The nanobody sits on a mostly greasy patch of its target, a DUF3240 domain-containing protein from Gammaproteobacteria. Two helical stretches supply alanines, a leucine and a phenylalanine. A short loop beside them offers a glycine and another alanine, where the backbone is easy to reach. Charge is sparse: an aspartate on one helix and an arginine on the other. Everything here, structures and outcomes alike, is computed, the verdicts coming from how a model scores the interface and not from any measurement. Residues are numbered sequentially along each chain as shown.

Target sequence: MTEETLNPADSEMLLTLVVGPALSDAVIDWLLVQDDLRGFSSHHGAGHGQDPNSLSATEQVAGRQARVFFNLMLPAARFPDVLARLRAAFSGADLHYWAVPVIHSGHLEPMGKDRGG

Starting nanobody: QVQLQESGGGLVQAGGSLRLSCAASGSPVSRLSIGWYRQAPGKEREQVAGILPSGIIFYADSVKGRFTISRDNDTVYLQMNSLKPEDTAVYYCAAKLPLDPYSDDVEEYWGQGTQVTVSS

Backbone model:
Amino acid sequence: MTEETLNPADSEMLLTLVVGPALSDAVIDWLLVQDDLRGFSSHHGAGHGQDPNSLSATEQVAGRQARVFFNLMLPAARFPDVLARLRAAFSGADLHYWAVPVIHSGHLEPMGKDRGG
Amino acid sequence: QVQLQESGGGLVQAGGSLRLSCAASGSPVSRLSIGWYRQAPGKEREQVAGILPSGIIFYADSVKGRFTISRDNDTVYLQMNSLKPEDTAVYYCAAKLPLDPYSDDVEEYWGQGTQVTVSS
């Protein structure tokens, strides 16, 4: 049985950022000017917070808050620098994040396209 | 301790302008994450604008293009233009002081509120 070994220099991470709707445009603008990030996706959802002091009165009653999620893939070697820049830009903001390792990722090219290289 | 005092509220006709001020003591404004919130009677409190220590500024969609947040050394301002009756609310400033740049721990402070009334 062959054991597969991950190479930390080649590994990727999925970084997720979660903010309220008012901050979402600022996050988009910030992400777009980071020259070492390739892209991100976003979606809307609800958070179900455990800290009642972070919720509006309606959120406290309903037990949910409107959230925008940003997902970005980046090399693990870049993560400490990206996190440091994120903290510097958004210190004091209501921004939650987490990162998970990506076991495998890929892009399926359209049929008949050979770009070379 | 940070203390916040709002001023500049009042009665204004629709289409008019007001400028709110939030005087901060106990910390330079540049170290604070300061937001403006509003609450109309029977409505939920909502954040309308914020400015982070880094200088990043953000707005709720409902006020974008009409409201402008700015700061100097000890005061944060909210310039409100093209006011509408639906902007009628008590406006609050609130500040967060990050305790550690590598931690999510913050101290949170609120002002007493200032009434803004926009008549048609």

In the starting model, CDR2 of the nanobody does most of the work. Its Leu52 lies against target Phe90 and Ala93, Ile56 against Ala89 and Phe90, and Phe58 against Ala22 and Leu23. The side chain of Ser54 hydrogen-bonds to the backbone of target Ala89. From CDR1, the Ser33 side chain does the same to the backbone of target Gly92. In CDR3, Tyr102 rests on target Arg87. Two framework residues just past CDR2 face target Asp25: Lys64 forms a salt bridge with it, while Asp61 brings a like charge close. Framework Glu44 touches target Thr58. This design is the first running best.

The first mutant carries two substitutions, Leu52Phe in CDR2 and Pro98Ile in CDR3, and is predicted to impair binding severely. In the running best, Leu52 fills a greasy spot between target Phe90 and Ala93, while Pro98 only grazes Ser91 and Gly92. The model cannot settle on a placement for the mutant, so no new contacts can be read. The larger ring at 52 may crowd the site, but the pair hides which substitution does the harm. The starting design stays.

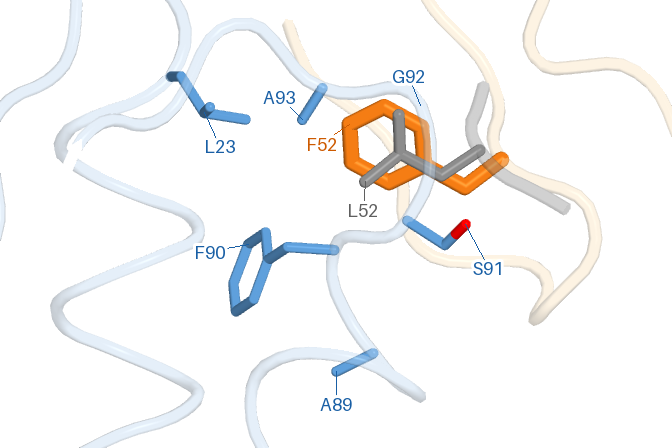
Close-up of Leu52Phe, the mutant laid onto the earlier design's pose, with the old side chain gray, the new one orange and target residues Leu23, Ala89, Phe90, Ser91, Gly92 and Ala93 blue. Each close-up shows one of several predicted models, with close polar atoms joined by dashes; the text follows the consensus of the predictions, so the two can differ.

Ser33Gly, in CDR1, is tried alone and is predicted to impair binding by a wide margin. The serine side chain hydrogen-bonds to the backbone of target Gly92 and also touches that residue. Glycine has no side chain with which to do either, and the model finds no dependable placement for this mutant. The likely reason is the loss of that polar group. The running best is unchanged.

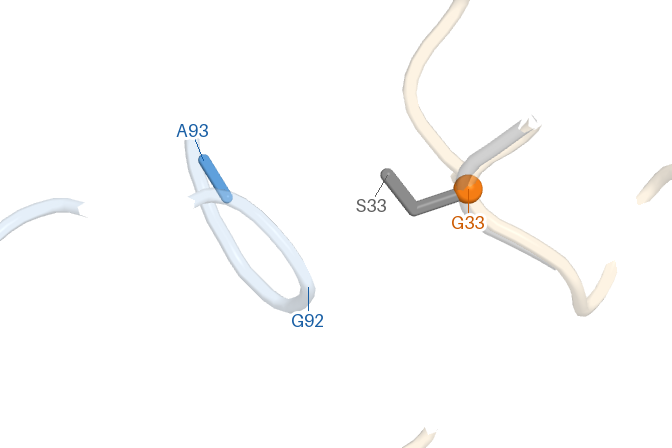
Close-up of Ser33Gly, the mutant laid onto the earlier design's pose, with target residues Gly92 and Ala93.

Next come Ser33Arg in CDR1 and Ile56Val in CDR2, made together. The double mutant is predicted to impair binding, again heavily. Before the change, Ser33 holds the backbone of target Gly92 and Ile56 covers Ala89 and Phe90. Afterwards the modelled pose is too uncertain to show what replaces them. Arginine is long and charged where a small polar group had sat, which may be hard to accommodate, while valine is merely a slightly smaller greasy residue. Still, the two effects cannot be separated. The running best carries on.

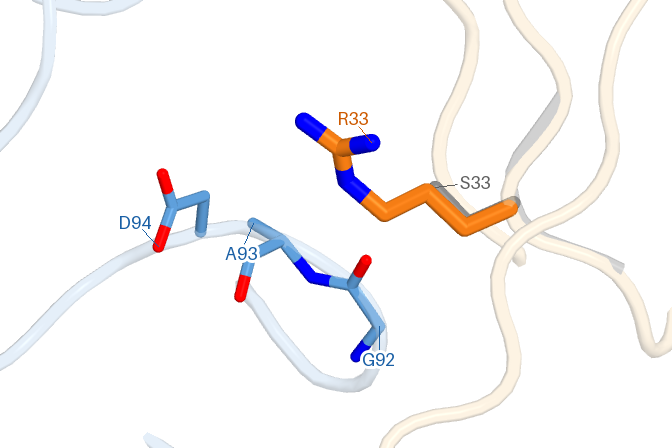
Close-up of Ser33Arg, the mutant laid onto the earlier design's pose, with target residues Gly92, Ala93 and Asp94.

Tyr59Val, at the end of CDR2, is predicted to impair binding strongly. That is a large effect for a residue that only brushes target Ala22. The mutant has no trustworthy modelled pose, and the old contact is too slight to explain the loss. Perhaps the tyrosine's bulk helps support the loop from within the nanobody, but the contacts do not show this. The starting design remains the running best.

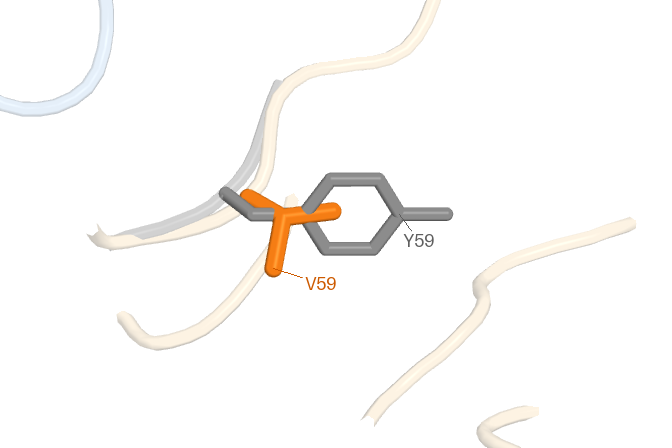
Close-up of Tyr59Val, the mutant laid onto the earlier design's pose, with no target residue close enough to be drawn.

One position earlier in CDR2, Phe58Leu is likewise predicted to impair binding to a large degree. Phe58 lies against target Ala22 and Leu23, at the helical edge of the patch. Leucine keeps the greasy character but gives up the flat aromatic ring, and the model no longer places the nanobody with confidence. The inference is that being greasy is not enough here and that the ring itself matters. The substitution is dropped.

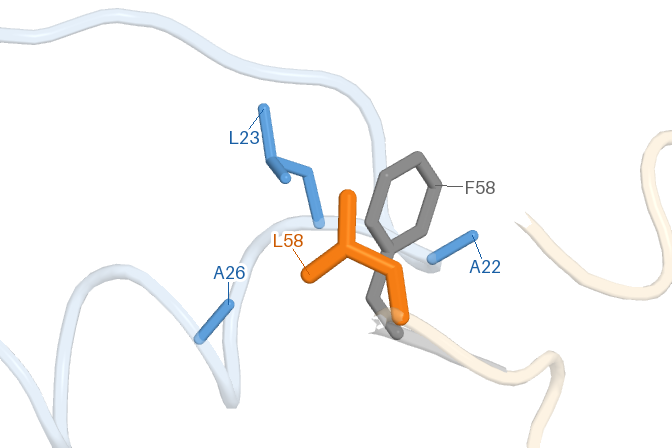
Close-up of Phe58Leu, the mutant laid onto the earlier design's pose, with target residues Ala22, Leu23 and Ala26.

Two CDR3 substitutions follow as a pair, Asp100Ser and Tyr102Asp, and the mutant is predicted to improve binding. Residue 100 has no steady contact with the target before or after. Tyr102 rests on target Arg87; in its place, Asp102 makes a hydrogen bond to Arg87 through its own backbone. The whole pose shifts as well. Nanobody Lys96 now meets target Gly92, Asp104 hydrogen-bonds to and lies against Tyr97, and Asp61 no longer sits close to target Asp25. An acidic residue near an arginine is plausible chemistry, but the gain belongs to the pair. This mutant becomes the running best.

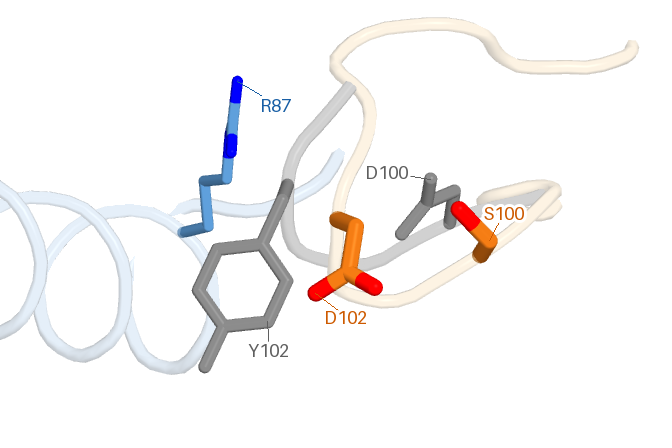
Close-up of Tyr102Asp and Asp100Ser, the old binder laid onto the new pose, with target residue Arg87.

Lys96Ser, at the start of CDR3, is made on that new design and is predicted to improve binding further. Lysine and serine both touch target Gly92, so the contact itself survives. What changes is size and charge: a long, positive side chain gives way to a short, neutral one, which may suit the close approach to a glycine better. The like charges of nanobody Asp61 and target Asp25 come close again, evidently at no great cost. Lys96Ser is kept, and the mutant carrying it is the running best.

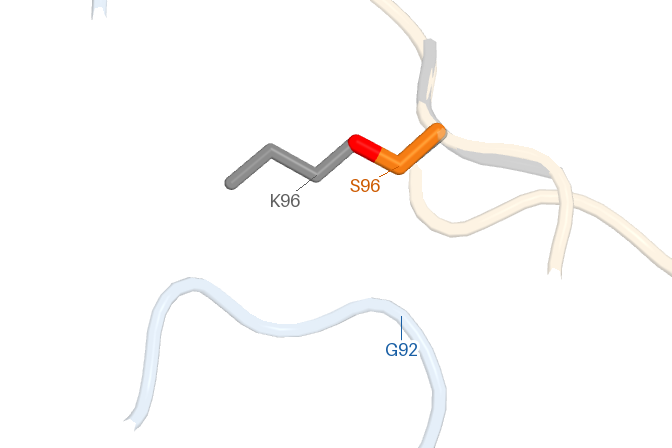
Close-up of Lys96Ser, the old binder laid onto the new pose, with target residue Gly92.

Leu52Trp returns to the middle of CDR2 and is predicted to impair binding badly. Leu52 still sits against target Phe90 and Ala93 in the running best. Tryptophan is also greasy but far bulkier, and no reliable placement emerges for it. Excess size is the simplest explanation. The running best keeps its leucine.

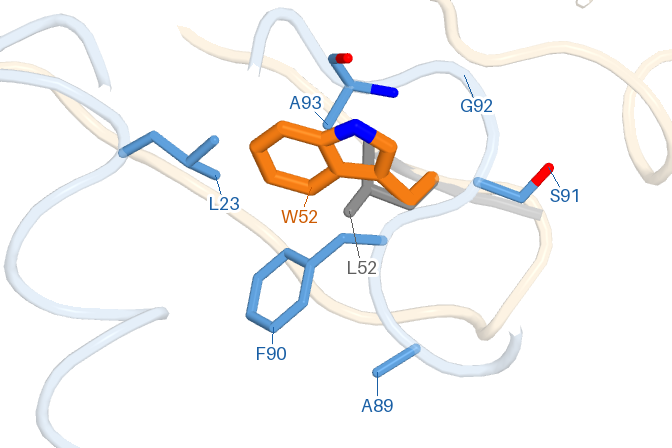
Close-up of Leu52Trp, the mutant laid onto the earlier design's pose, with target residues Leu23, Ala89, Phe90, Ser91, Gly92 and Ala93.

Phe58Val in CDR2 and Asp104Leu in CDR3 are combined, and the mutant is predicted to impair binding strongly. Phe58 covers target Ala22 and Leu23. Asp104 forms a salt bridge with target Arg87 and a hydrogen bond with Tyr97. Valine is small and has no ring, while leucine has no charge to offer the arginine. Either loss could matter, but the model gives no firm pose and the pair cannot be split. The running best stands.

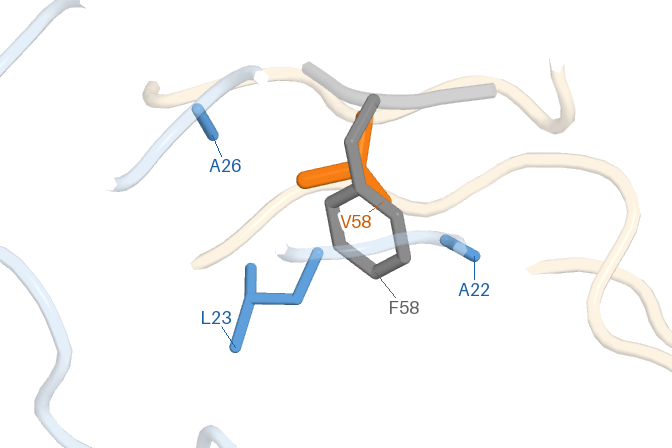
Close-up of Phe58Val, with target residues Ala22, Leu23 and Ala26.

Another pair, Phe58Arg and Asp102Gln, is predicted to impair binding by a similarly large amount. Phe58 has the same greasy neighbours as before, and Asp102 makes only light contact with target Arg87. Arginine brings a positive charge to a spot lined by alanine and leucine, a poor match in polarity. Glutamine removes a negative charge near the target's arginine. The mutant's pose is unresolved, so blame cannot be assigned, and neither substitution is carried forward.

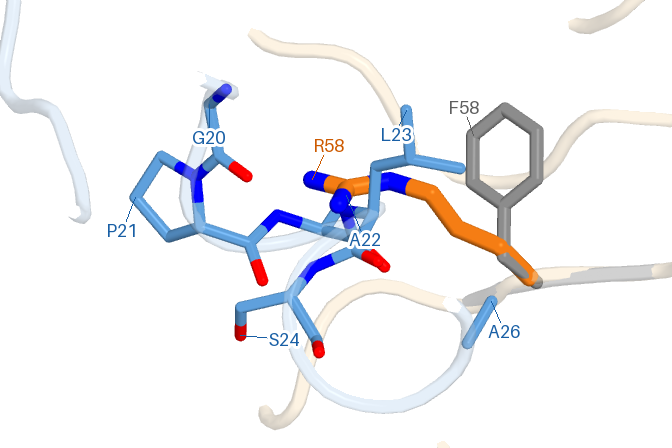
Close-up of Phe58Arg, the mutant laid onto the earlier design's pose, with target residues Gly20, Pro21, Ala22, Leu23, Ser24 and Ala26.

Ser54Arg, in CDR2, is predicted to impair binding severely. This time the model does show the consequence. The serine side chain's hydrogen bond to the backbone of target Ala89 is gone, and arginine makes only glancing contact with Ala88 and Ala89. A long, charged side chain seems ill-suited to a place where a small polar one fits against alanine. The running best keeps Ser54.

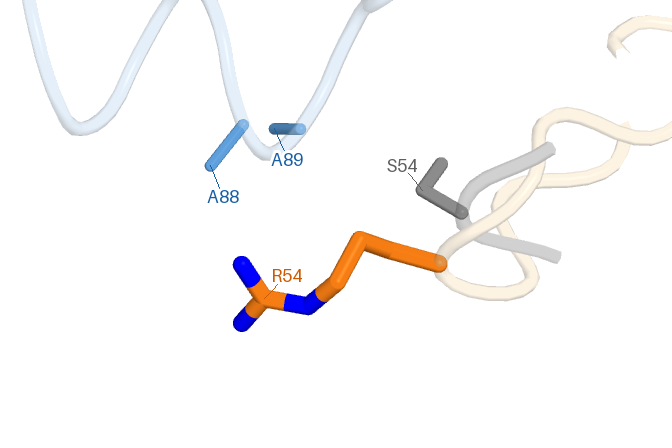
Close-up of Ser54Arg, with target residues Ala88 and Ala89.

Tyr59Phe in CDR2 and Ser96Asp in CDR3 go in together, and the mutant is predicted to impair binding, though less drastically than many others. Phe59 grazes target Ala22 just as Tyr59 does, and Asp96 still rests on Gly92 as Ser96 does. The listed contacts therefore give no clear reason. The new charge at 96 or the lost hydroxyl at 59 might contribute, but the pair leaves that open. The running best is not replaced.

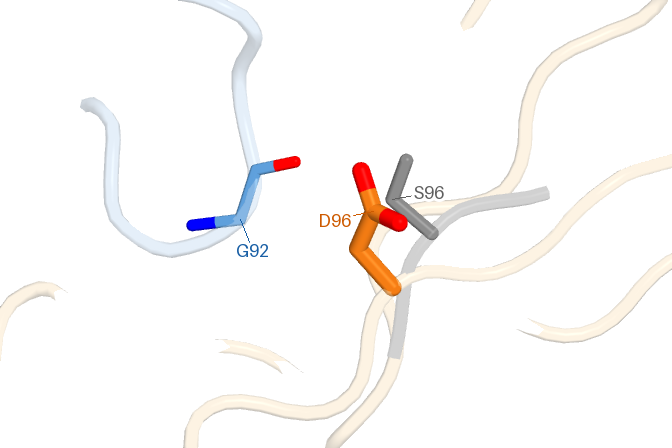
Close-up of Ser96Asp, with target residue Gly92.

Leu52Phe now appears alone, on the running best, and is predicted to impair binding greatly. Phe52 actually gains neighbours: target Leu23 and Ala89 join Phe90 and Ala93. Yet the pose shifts around it. The side chain of Ser33 trades its hydrogen bond to the Gly92 backbone for one to Ser91, and Ser54 loses its bond to Ala89. Nanobody Ile56 picks up target Trp30. The bigger ring probably displaces the loop, costing more than its added greasy contact returns. Leu52 stays in the running best.

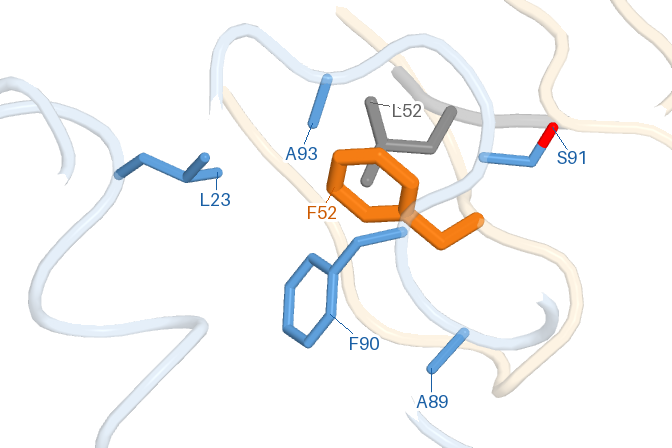
Close-up of Leu52Phe, with target residues Leu23, Ala89, Phe90, Ser91 and Ala93.

The next mutant joins Phe58Met in CDR2 to Pro98Asn in CDR3 and is predicted to impair binding heavily. Met58 keeps target Leu23 but loses Ala22. Pro98, which rests on target Ser91 in the running best, becomes an asparagine that just grazes Gly92, and Ser96 lets go of Gly92 too. Methionine is greasy but not aromatic, which may weaken the hold at 58. The part played by Asn98 cannot be told apart from it. The running best is retained.

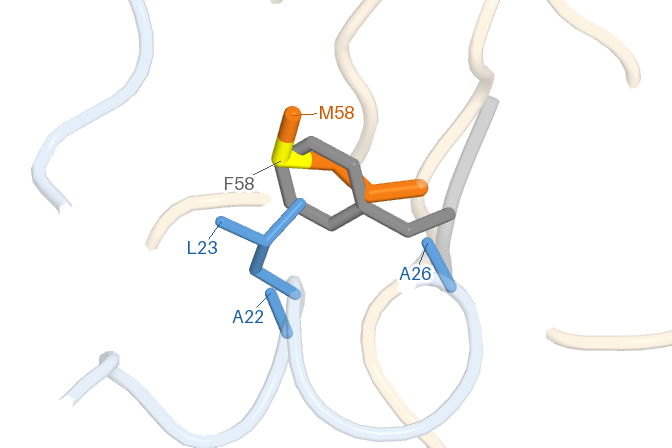
Close-up of Phe58Met, with target residues Ala22, Leu23 and Ala26.

Pro53Ile, in CDR2, leaves predicted binding about the same. Proline and isoleucine each make only slight contact with target Ser91. Around them the polar contacts rearrange: the Ser33 side chain bonds to the backbone of Ser91 instead of Gly92, while the Ser96 side chain gains a bond to the Gly92 backbone. One hydrogen bond may make up for the other. With no clear gain, the running best keeps Pro53.

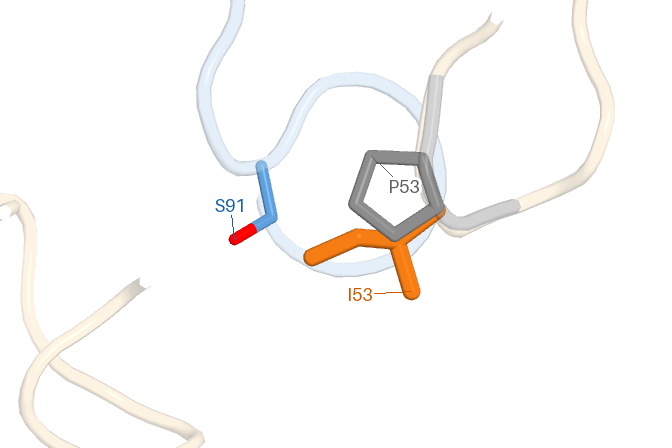
Close-up of Pro53Ile, with target residue Ser91.

Leu52Tyr is predicted to impair binding, once more by a large margin. Tyr52 reaches target Leu23 as well as Phe90 and Ala93, but the pose moves. Ser33 turns from the Gly92 backbone to that of Ser91, and Ile56 leaves target Ala89 for Ala26. As with the other rings at this position, size is the likely problem. The running best does not change.

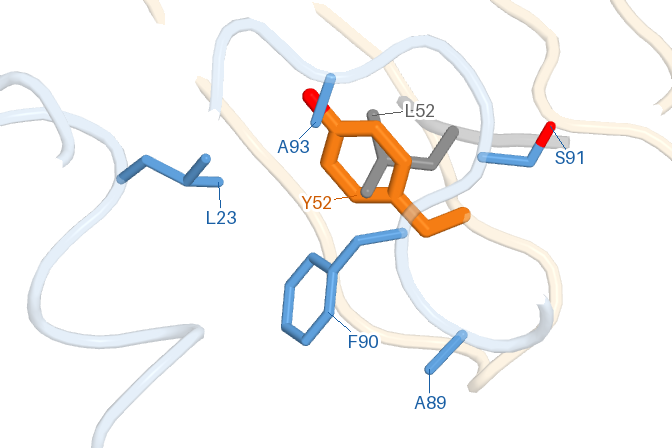
Close-up of Leu52Tyr, with target residues Leu23, Ala89, Phe90, Ser91 and Ala93.

Phe58Ser, tried alone, is predicted to impair binding to a great extent. Serine still touches target Leu23 but no longer reaches Ala22, and Asp61 moves away from its like-charged neighbour, target Asp25. Easing that repulsion does not rescue the mutant. A small polar side chain offers little to a greasy surface, so the loss is unsurprising. Phe58 remains in the running best.

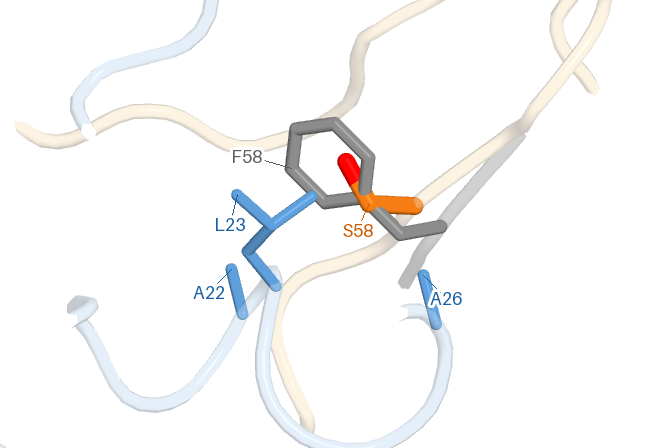
Close-up of Phe58Ser, with target residues Ala22, Leu23 and Ala26.

Phe58Tyr, at the same position, leaves predicted binding essentially level. Tyr58 keeps both target neighbours, Ala22 and Leu23, and it keeps the aromatic ring. The added hydroxyl appears to be tolerated without being of use. Elsewhere, nanobody Glu44 comes near the like charge of target Glu59, with no clear penalty. A tie does not displace the running best.

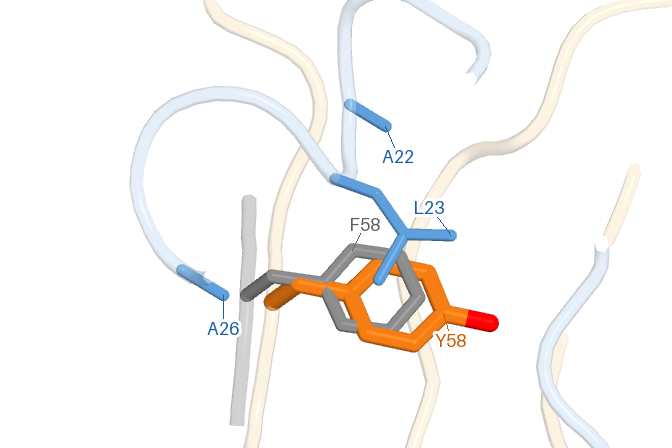
Close-up of Phe58Tyr, with target residues Ala22, Leu23 and Ala26.

Ser54Thr, back in CDR2, is predicted to impair binding, plainly but not ruinously. Threonine keeps the side-chain hydrogen bond to the backbone of target Ala89 and still lies against that residue, so the contacts do not account for the drop. Threonine's extra bulk may be slightly too much for the space. The running best holds.

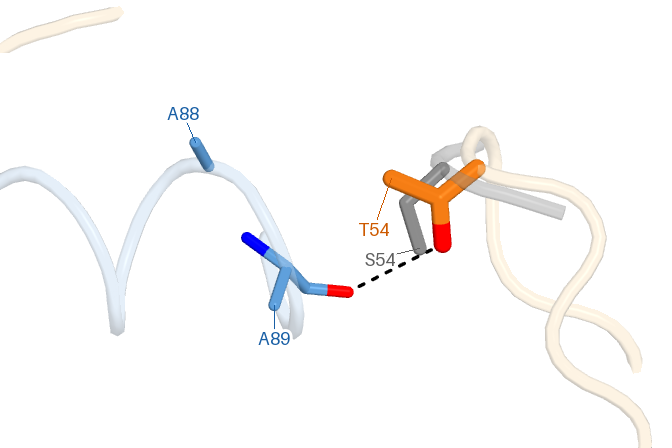
Close-up of Ser54Thr, with target residues Ala88 and Ala89.

The overall best is therefore the starting nanobody with Asp100Ser, Tyr102Asp and Lys96Ser, all in CDR3. Its predicted binding is far better than the start's, and the modelled interface is held with moderate confidence.

Final nanobody: QVQLQESGGGLVQAGGSLRLSCAASGSPVSRLSIGWYRQAPGKEREQVAGILPSGIIFYADSVKGRFTISRDNDTVYLQMNSLKPEDTAVYYCAASLPLSPDSDDVEEYWGQGTQVTVSS

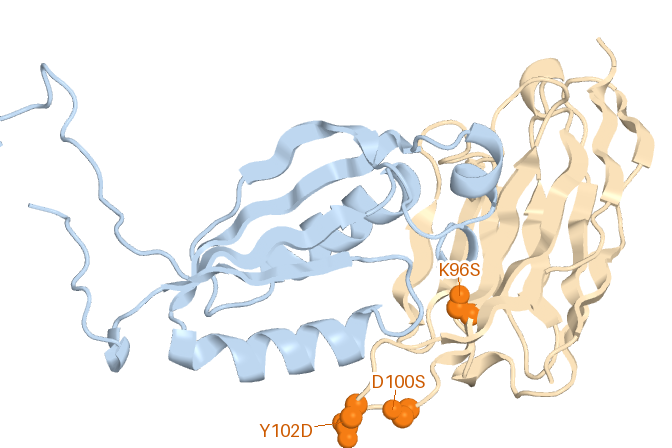
The whole final complex, target pale blue and binder pale orange, with the side chains that differ from the start shown as orange spheres.

What this target wants from a binder, as far as the predictions go, is a snug CDR2, a small polar anchor in CDR1 and a CDR3 with its charges well placed. At 58, against target Ala22 and Leu23, they favor an aromatic side chain: phenylalanine and tyrosine come out level, while leucine and serine alone lose heavily. Valine, arginine and methionine also fail there, though each came with a second substitution. At 52, beside target Phe90 and Ala93, they favor leucine; phenylalanine, tyrosine and tryptophan each fail alone, so more greasy contact is no gain if the residue is too large.

Small polar side chains suit the exposed backbone. Serine at 54 serves target Ala89 best, with threonine a step down and arginine far worse. Serine at 33 reaches the loop at Gly92, and removing its side chain is costly; arginine there also fails, but only alongside a change at 56. Serine at 96 is favored over lysine near Gly92, while aspartate was seen only in a losing pair. Tyrosine at 59 looks worth keeping despite its faint contact, since valine does badly; phenylalanine was not tested alone. Position 53 seems tolerant, at least of isoleucine.

For charge, the final model pairs nanobody Asp104 with target Arg87 and Lys64 with target Asp25. Both pairings make chemical sense, but Asp104 was changed only in company and Lys64 never, so their individual worth is unproven. The same caution covers serine at 100 and aspartate at 102, which arrived together. Overall, the predictions favor keeping the ring at 58, the leucine at 52 and the small serines, and avoiding bulk or long charged side chains where the nanobody meets the target's alanines and glycine.